A binder at this site on the Nocardia DUF5753 domain-containing protein faces a mixed chemical problem: greasy methionines and alanines must be covered while nearby arginines and glutamates keep water or polar partners. All structures and binding effects here are computed, not measured.

Target: MTAEQTEQAVGLASRAATARDEDGITPLGGLFSDAFNMYVGMERSTQRLTSYEVQVPGLLQTADYARALIGAFLHDGSAEEIEQRVRIRLNRQVAVTRKTCPVDLHVLLDEAALYRMVGGPKVMAAQHRYLADVSTRPNVTLRIHPYSAGYTRGILHGSFVLLDFGTNSKGLPSEPPVVYLDGGMSSDLYLERPEVVRRYTEMAEAIRQTALDEKTSRDLLRRVARSFDGDR

Starting binder, 73 residues in three helices: MREARRALRLIRQLVRAEEYEIALDGLYDLVAYLYRLDDLSPEARRVFARASKLWMRVKRAYDAQQRRRRRRR

The two are predicted to dock like this:
């Protein structure tokens, strides 16, 4: 590639990005790693998102729950930085709540997430009522994986996300699916090899088969929410 | 959308030339633009997914290249 072709390609990409959003509601504003920002982009554009989670997923957090959790991780962070991160997290939720082509969201939530205290009993109660309510949306399937199910094969690998980009108008695959692993204190991982994607798909199915059904999961969420209200 | 597809094609040329750092910067800017555009049509979502996945592949190649350079030092 010539120096001129290189400059032309960079110029085109830069012009395509000239309307950078400075209000702080886009996750691409520098507060997060490039890898996470790319994940958020895929999250927004995916047709189906299936996940196994050991804490309430960011796509389904109330503002107060998110604030408490982010504040715990950024204990030296300013109130302004915490609020900016809360706004960014809530803006991701448009993928679920928008009217046009919302993500088909399938969450397998470990029962431990119902009890690990975040923000106090009032915040926990509101969070779990929200989970129960949002799970009634046609595009949201939420199933609790109960303690009584034991160590289903898939949970020993930790949390994971499956991104399925669906099919085009002719029923053909649009883009191959991806597995995303949040690295926590290490780098995030994106896995796209077909045999790896198949393994994670099978693990998600195994977890689903031992999870509570949707109605039972909603009933449990509402019962746990009441326990946070009534436990004076 | 025509501009975004053109940018992606040119960035692929950068990747073939192993200009990984420049390609990563271009892909990041392209994904940022597509996110702000908030176009949820099937074509826009395809371009978004392609750009994001290409960034991930190029990031792996770039990191591997940097590891080889460090070992030689």
């Amino acid at each position: 590639m010539t120096a001129e072709q290189t400059e032309q390609a960079v110029g085109l990409a830069s012009r395509a990005a000239t309307a950078r959003d400075e209000d702080g509601i886009t996750p691409l504003g520098g507060l997060f790693s490039d890898a996470f920002n790319m994940y958020v982009g895929m999250e927004r554009s995916t047709q189906r998102l299936t996940s196994y989670e050991v804490q309430v997923p960011g796509l389904l957090q109330t503002a107060d729950y998110a604030r408490a959790l982010i504040g715990a991780f950024l204990h030296d962070g300013s109130a302004e930085e915490i609020e900016q991160r809360v706004r960014i997290r809530l803006n991701r939720q448009v993928a679920v709540t928008r009217k046009t082509c919302p993500v088909d969201l399938h969450v397998l939530l470990d029962e431990a997430a119902l009890y690990r205290m975040v923000g106090g009993p009032k915040v926990m109660a509101a969070q779990h009522r929200y989970l129960a309510d949002v799970s009634t949306r046609p595009n949201v399937t939420l199933r609790i994986h109960p303690y009584s199910a034991g160590y289903t094969r898939g949970i020993l690998h930790g949390s994971f996300v499956l991104l399925d980009f669906g099919t085009n108008s002719k029923g053909l695959p649009s883009e191959p699916p991806v597995v995303y692993l949040d690295g926590g204190m290490s780098s995030d991982l994106y896995l796209e090899r077909p045999e790896v994607v198949r393994r994670y798909t099978e693990m998600a199915e195994a977890i689903r088969q031992t999870a509570l059904d949707e109605k039972t999961s909603r009933d449990l969420l509402r019962r746990v929410a009441r326990s946070f209200d009534g436990d004076r | 959308m025509r501009e975004a597809r053109r940018a992606l094609r040119l960035i692929r040329q950068l990747v073939r030339a192993e200009e990984y750092e420049i390609a990563l910067d271009g892909l990041y800017d392209l994904v940022a633009y597509l996110y702000r555009l908030d176009d949820l049509s099937p074509e826009a979502r395809r371009v978004f997914a392609r750009a994001s996945k290409l960034w991930m592949r190029v990031k792996r190649a770039y990191d591997a290249q940097q590891r080889r350079r460090r070992r030689r030092r």

Each mutant is compared with the parent sequence, the best design so far. Mutated residues are the binder's, and their partners are the target's.

## Position 35

Q: Tyr35, in helix 2, contacts target Thr26, Pro27 and Val40 and hydrogen-bonds to Arg44 and Asn91. Is binding impaired by Tyr35 to Ile?

A: Yes, predicted binding is impaired. Isoleucine keeps only Pro27, probably because it lacks tyrosine's reach and hydroxyl.

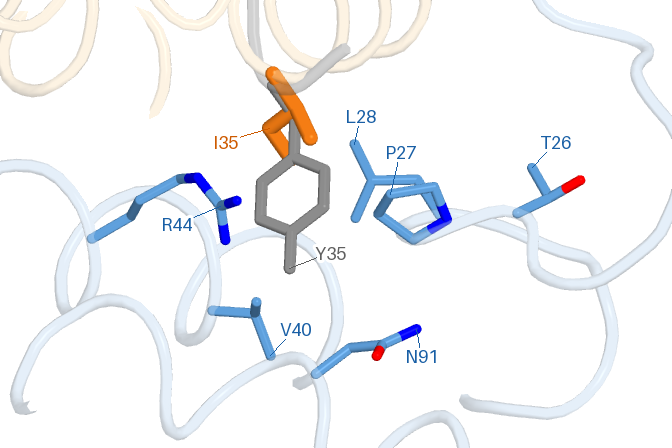
Tyr35 to Ile near Pro27, Arg44 and Asn91, with the old side chain gray, the new orange and the target blue. These views use one predicted model apiece and draw its polar contacts as dashes; the discussion ignores those that don't recur across predictions.

## Positions 40 and 49

Q: Loop residue Leu40 touches target Arg98, and Ala49 in helix 3 touches Phe165. Suppose Leu40 to Pro and Ala49 to Glu were present. Would the binder be poorer?

A: Yes, far poorer in the prediction, with no reliable pose. Proline may strain the loop, or glutamate may suit the aromatic neighbour badly.

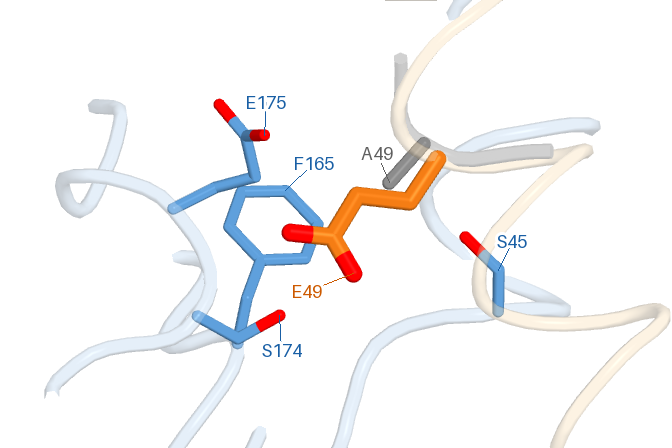
Ala49 to Glu near Phe165 and Glu175.

## Positions 28 and 53

Q: Tyr28 in helix 2 hydrogen-bonds to target Asn37 and the Leu28 backbone; Lys53 in helix 3 pairs with Glu175 and Glu192. Do Tyr28 to Leu and Lys53 to Glu give the target a stronger partner?

A: No, a weaker one is predicted, its placement uncertain. Repulsion between glutamates is plausible, though neither mutation is tested alone.

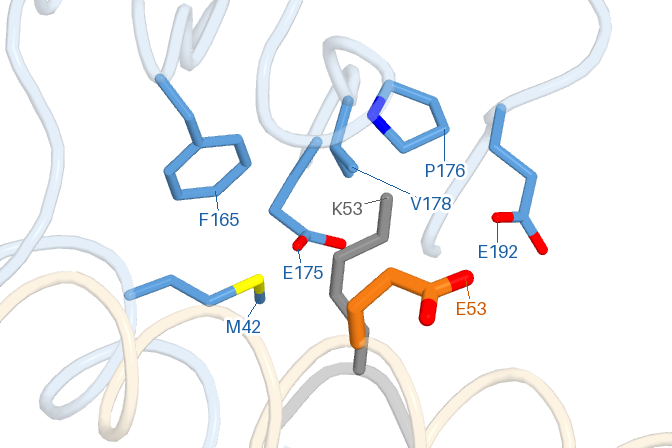
Lys53 to Glu near Glu175 and Glu192.

## Position 33

Q: Tyr33 in helix 2 rests on target Ala16 and Ala17. Is binding impaired by Tyr33 to Phe?

A: No, modelled binding is preserved. The ring still meets Ala16, suggesting the hydroxyl adds little. The parent sequence stays.

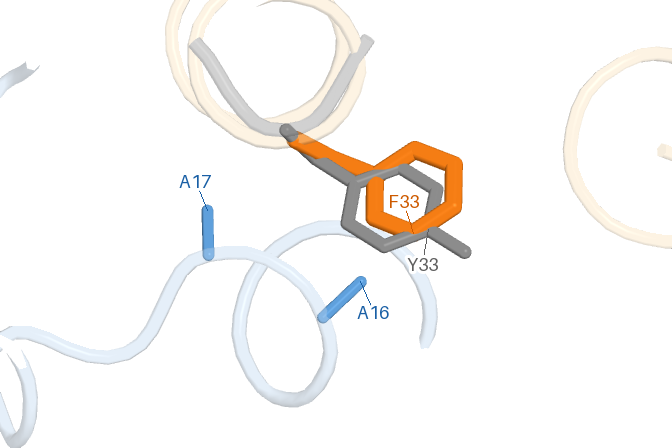
Tyr33 to Phe beside Ala16 and Ala17.

## Positions 45, 52 and 60

Q: In helix 3, Arg45 hydrogen-bonds to the target backbone at Ser45 and Thr46, Ser52 touches Met42, and Arg60 pairs with Glu192. Would Arg45 to Ala, Ser52 to Ala and Arg60 to Pro make a poorer binder?

A: Yes, a poorer one is expected, and no dependable pose emerges. Losing two arginines could matter, as could proline disrupting the helix.

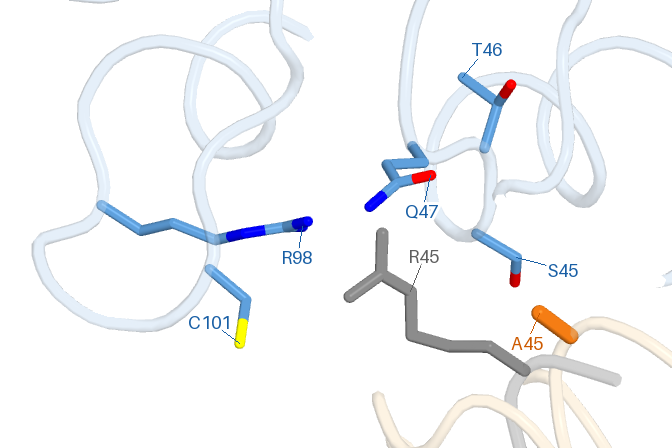
Arg45 to Ala near target Ser45, Thr46 and Arg98.

## Positions 35, 53 and 57

Q: Tyr35 bonds to target Arg44 and Asn91, while Lys53 and Arg57 pair with Glu192. Do Tyr35 to Val, Lys53 to Gly and Arg57 to Trp yield a stronger partner?

A: No, a far weaker one in the model, which cannot settle on a pose. The mutant gives up polar groups on two helices, and glycine may loosen helix 3.

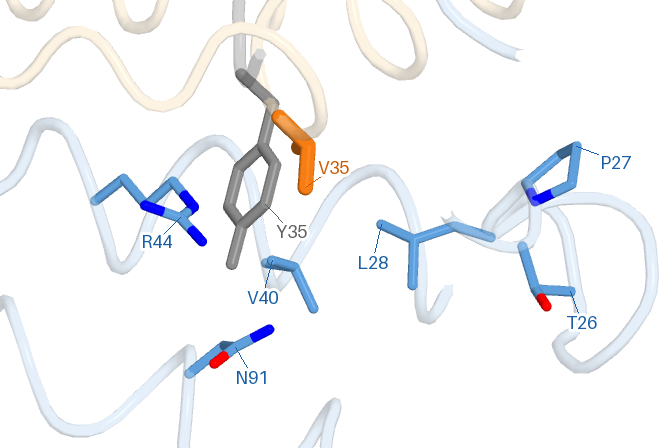
Tyr35 to Val near Pro27, Arg44 and Asn91.

## Position 56

Q: Met56 in helix 3 lies against target Met42 and Tyr190. Is binding impaired by Met56 to Phe?

A: Not at all; predicted binding is greatly enhanced. The ring keeps both partners and adds Ala35, Met38 and Tyr180, apparently filling a hydrophobic pocket more completely. This mutant becomes the parent sequence.

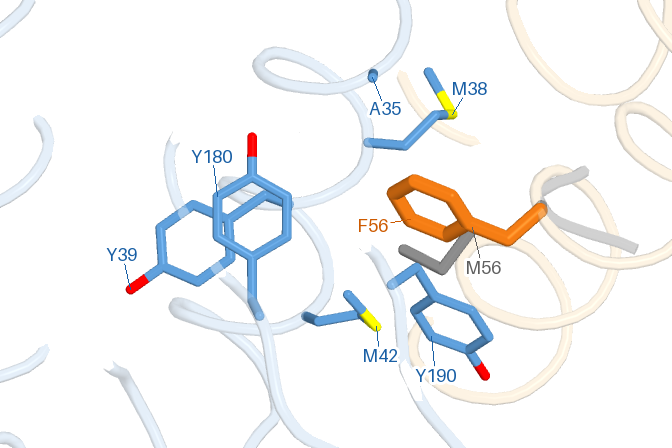
Met56 to Phe among Ala35, Met38, Met42, Tyr180 and Tyr190.

## Position 56 again

Q: Phe56 occupies that pocket. Suppose Phe56 to Gln were present. Would the binder be poorer?

A: Yes, far poorer by computation. Glutamine hydrogen-bonds to target Tyr190 and the Ala35 backbone but abandons both methionines and Tyr180. Those bonds seem poor payment for the lost nonpolar contact.

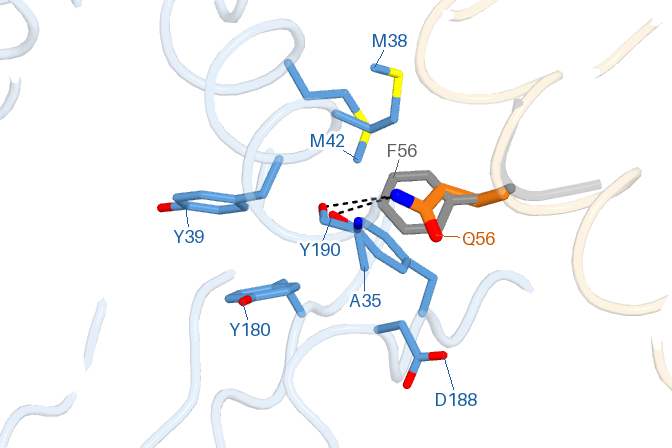
Phe56 to Gln among Ala35, Met42 and Tyr190.

## Positions 46 and 56

Q: Arg46 in helix 3 touches target Ser174, and Phe56 fills its pocket. Do Arg46 to Tyr and Phe56 to Gln make a stronger partner?

A: No, a much weaker one is predicted. Tyrosine only grazes Ser174, and glutamine behaves as before, which probably accounts for the loss.

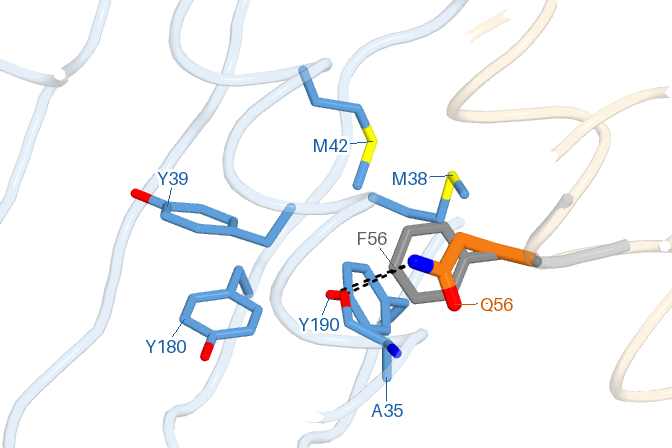
Phe56 to Gln near Met38, Tyr180 and Tyr190.

## Positions 10, 33 and 38

Q: Leu10 in helix 1 touches target Ala9, Tyr33 touches Ala16, and loop residue Asp38 pairs with Arg44. Is binding impaired by Leu10 to Trp, Tyr33 to Met and Asp38 to Tyr?

A: Yes, modelled binding is impaired. Tryptophan adds Gln5 and Gln8, but the other two merely brush the target. The missing salt bridge may contribute.

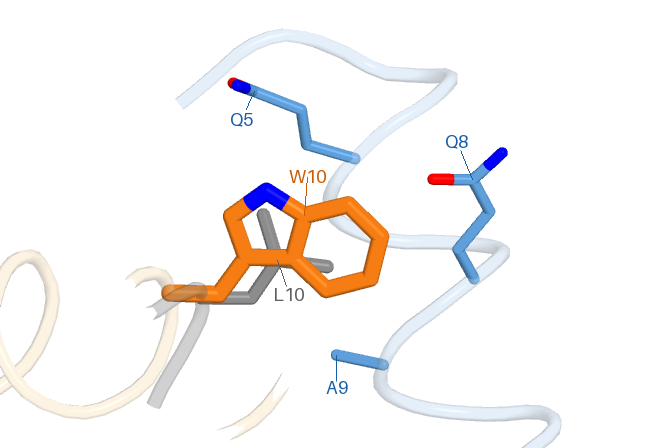
Leu10 to Trp beside Gln5, Gln8 and Ala9.

## Positions 38, 45 and 56

Q: Asp38 pairs with target Arg44, Arg45 bonds to the Thr46 backbone, and Phe56 sits in its pocket. Would Asp38 to Leu, Arg45 to Tyr and Phe56 to Trp make a poorer binder?

A: Yes, a far poorer one is expected. Both polar links vanish, and tryptophan trades Ala35, Met38 and Tyr180 for Val178 and Glu192. It may be too bulky, but the causes cannot be separated.

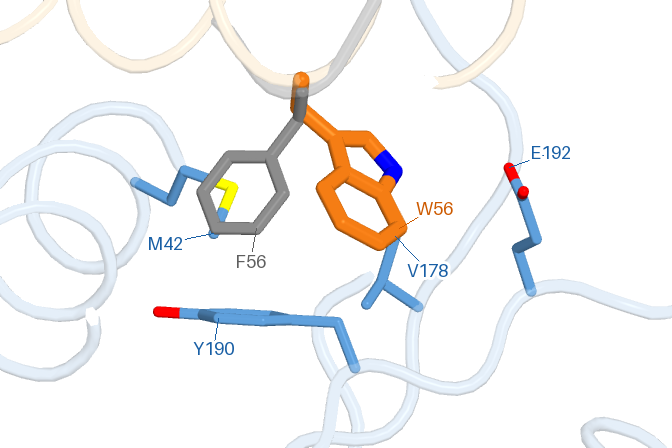
Phe56 to Trp near Met42, Val178, Tyr190 and Glu192, with the old binder overlaid on the new pose.

## Positions 25, 28 and 53

Q: Asp25 in helix 2 has no lasting contact, Tyr28 touches target Leu28, Asp34, Asn37 and Met38, and Lys53 pairs with Glu175. Do Asp25 to Lys, Tyr28 to Glu and Lys53 to Asn give a stronger partner?

A: Yes, a stronger one is predicted, and it becomes the parent sequence. Lys25 makes no steady contact either, and Glu28 keeps Met38 but sits near the like-charged Asp34. Asn53 gains a hydrogen bond to Tyr190, a possible benefit that no mutant isolates.

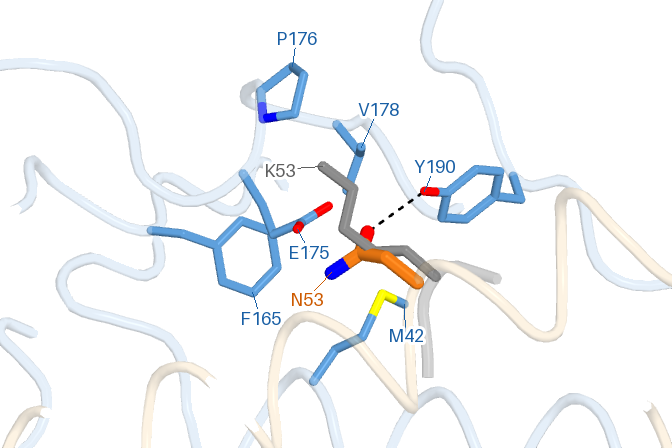
Lys53 to Asn near Met42, Glu175 and Tyr190.

## Positions 29 and 56

Q: Asp29 in helix 2 touches target Ala13 and Ala17 and hydrogen-bonds to Ser14; Phe56 holds its pocket. Is binding impaired by Asp29 to Leu and Phe56 to Leu?

A: No, computed binding is preserved, so the parent sequence stays. Leu29 loses the hydrogen bond, while Leu56 retains Met38, Met42 and Tyr190. A nonpolar branch may suffice there, unless Leu29 or the new bonds from binder Asp39 to target Thr100 mask a cost.

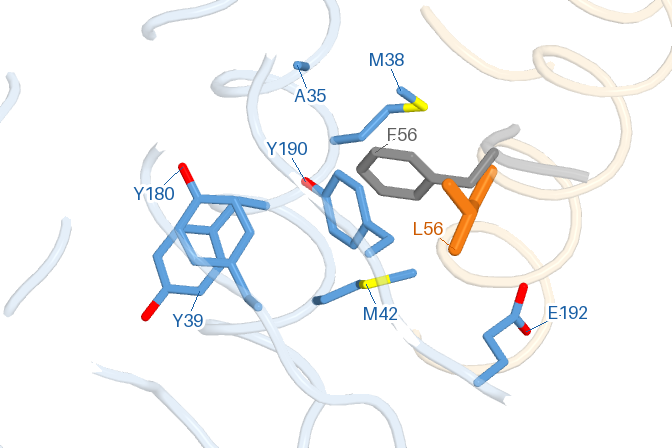
Phe56 to Leu among Met38, Met42 and Tyr190.

## Positions 29 and 40

Q: Asp29 bonds to target Ser14, and Leu40 touches Arg98 and Thr100. Suppose Asp29 to Asn and Leu40 to Ala were present. Would the binder be poorer?

A: No, better in the prediction, and both mutations join the parent sequence. Asn29 touches only Ala17, and Ala40 keeps both partners. These contacts do not explain the gain, though removing a charge beside alanines might help.

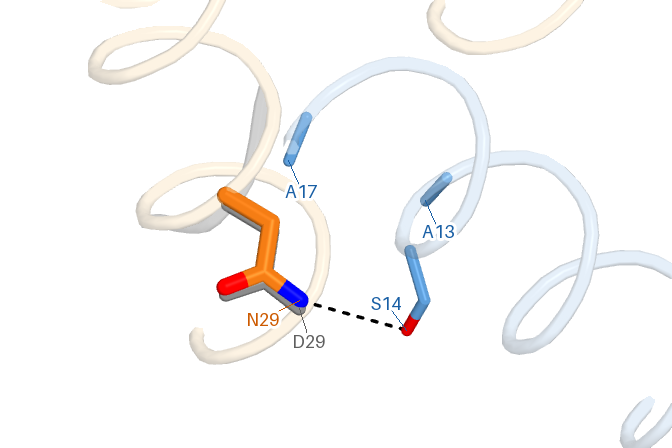
Asp29 to Asn near Ala13, Ser14 and Ala17.

## Positions 10, 22 and 41

Q: Leu10 touches target Ala9 and Leu12, Ile22 in helix 2 touches Thr6, and loop residue Ser41 has no regular partner. Do Leu10 to Ala, Ile22 to Thr and Ser41 to Thr give a stronger partner?

A: No, an equivalent one is predicted, and the parent sequence stays. Ala10 keeps Ala9, Thr22 skims the surface, and Thr41 remains unengaged, suggesting these positions are peripheral.

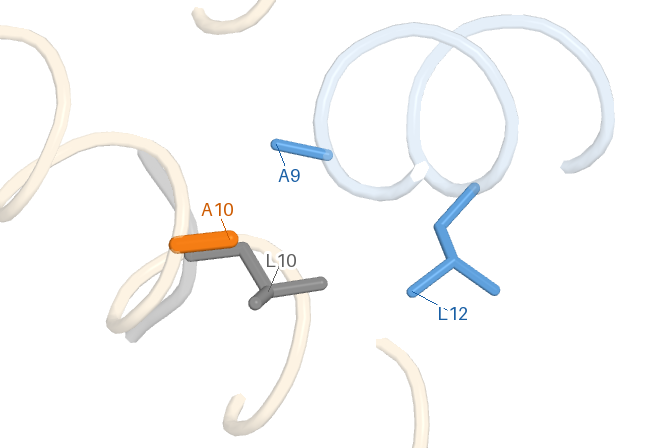
Leu10 to Ala beside Ala9 and Leu12.

## Position 36

Q: Arg36 in helix 2 pairs with target Asp21 and bonds to the Ala17 backbone. Is binding impaired by Arg36 to Ala?

A: No, modelled binding is preserved, and the parent sequence stays. Alanine touches only Arg20; perhaps water readily replaces the arginine's bonds.

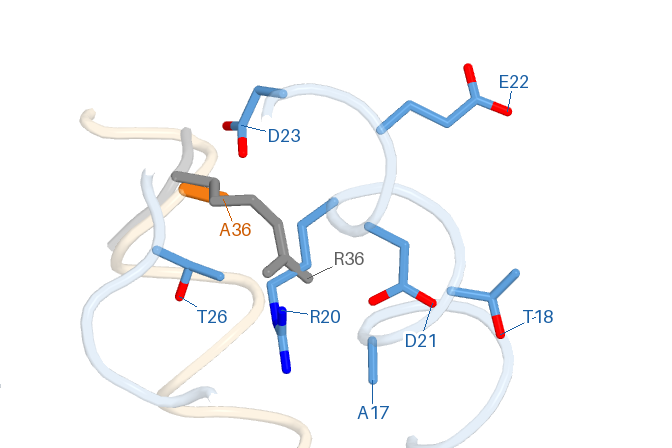
Arg36 to Ala near Ala17, Arg20 and Asp21.

## What the target wants

The best design carries Asp25 to Lys, Tyr28 to Glu, Asp29 to Asn, Leu40 to Ala, Lys53 to Asn and Met56 to Phe. It has a confidently modelled interface and far better predicted binding than the start.

Final binder: MREARRALRLIRQLVRAEEYEIALKGLENLVAYLYRLDDASPEARRVFARASNLWFRVKRAYDAQQRRRRRRR

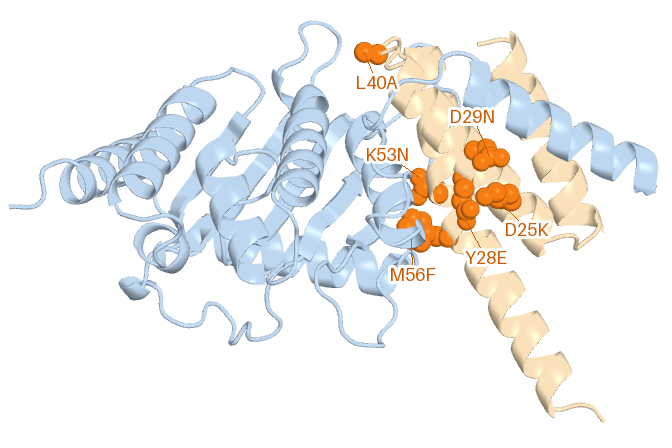
The final complex, with the target pale blue, the binder pale orange and mutated side chains as orange spheres.

The predictions favor a nonpolar side chain at binder position 56, with phenylalanine best supported, against target Met38, Met42, Tyr180 and Tyr190. They also favor Tyr35, whose ring and hydroxyl serve the patch around target Pro27, Arg44 and Asn91. Evidence from combined mutations more tentatively supports neutral amides at binder positions 29 and 53, alanine at 40, and keeping Asp38 opposite target Arg44 and the arginines at 45, 57 and 60. Binder positions 10, 22, 36 and 41 appear tolerant.

The predictions argue against glutamine at 56 and small branched residues at 35. Less certainly, they discourage tryptophan at 56, glutamate at 49 or 53, and proline at 40 or 60.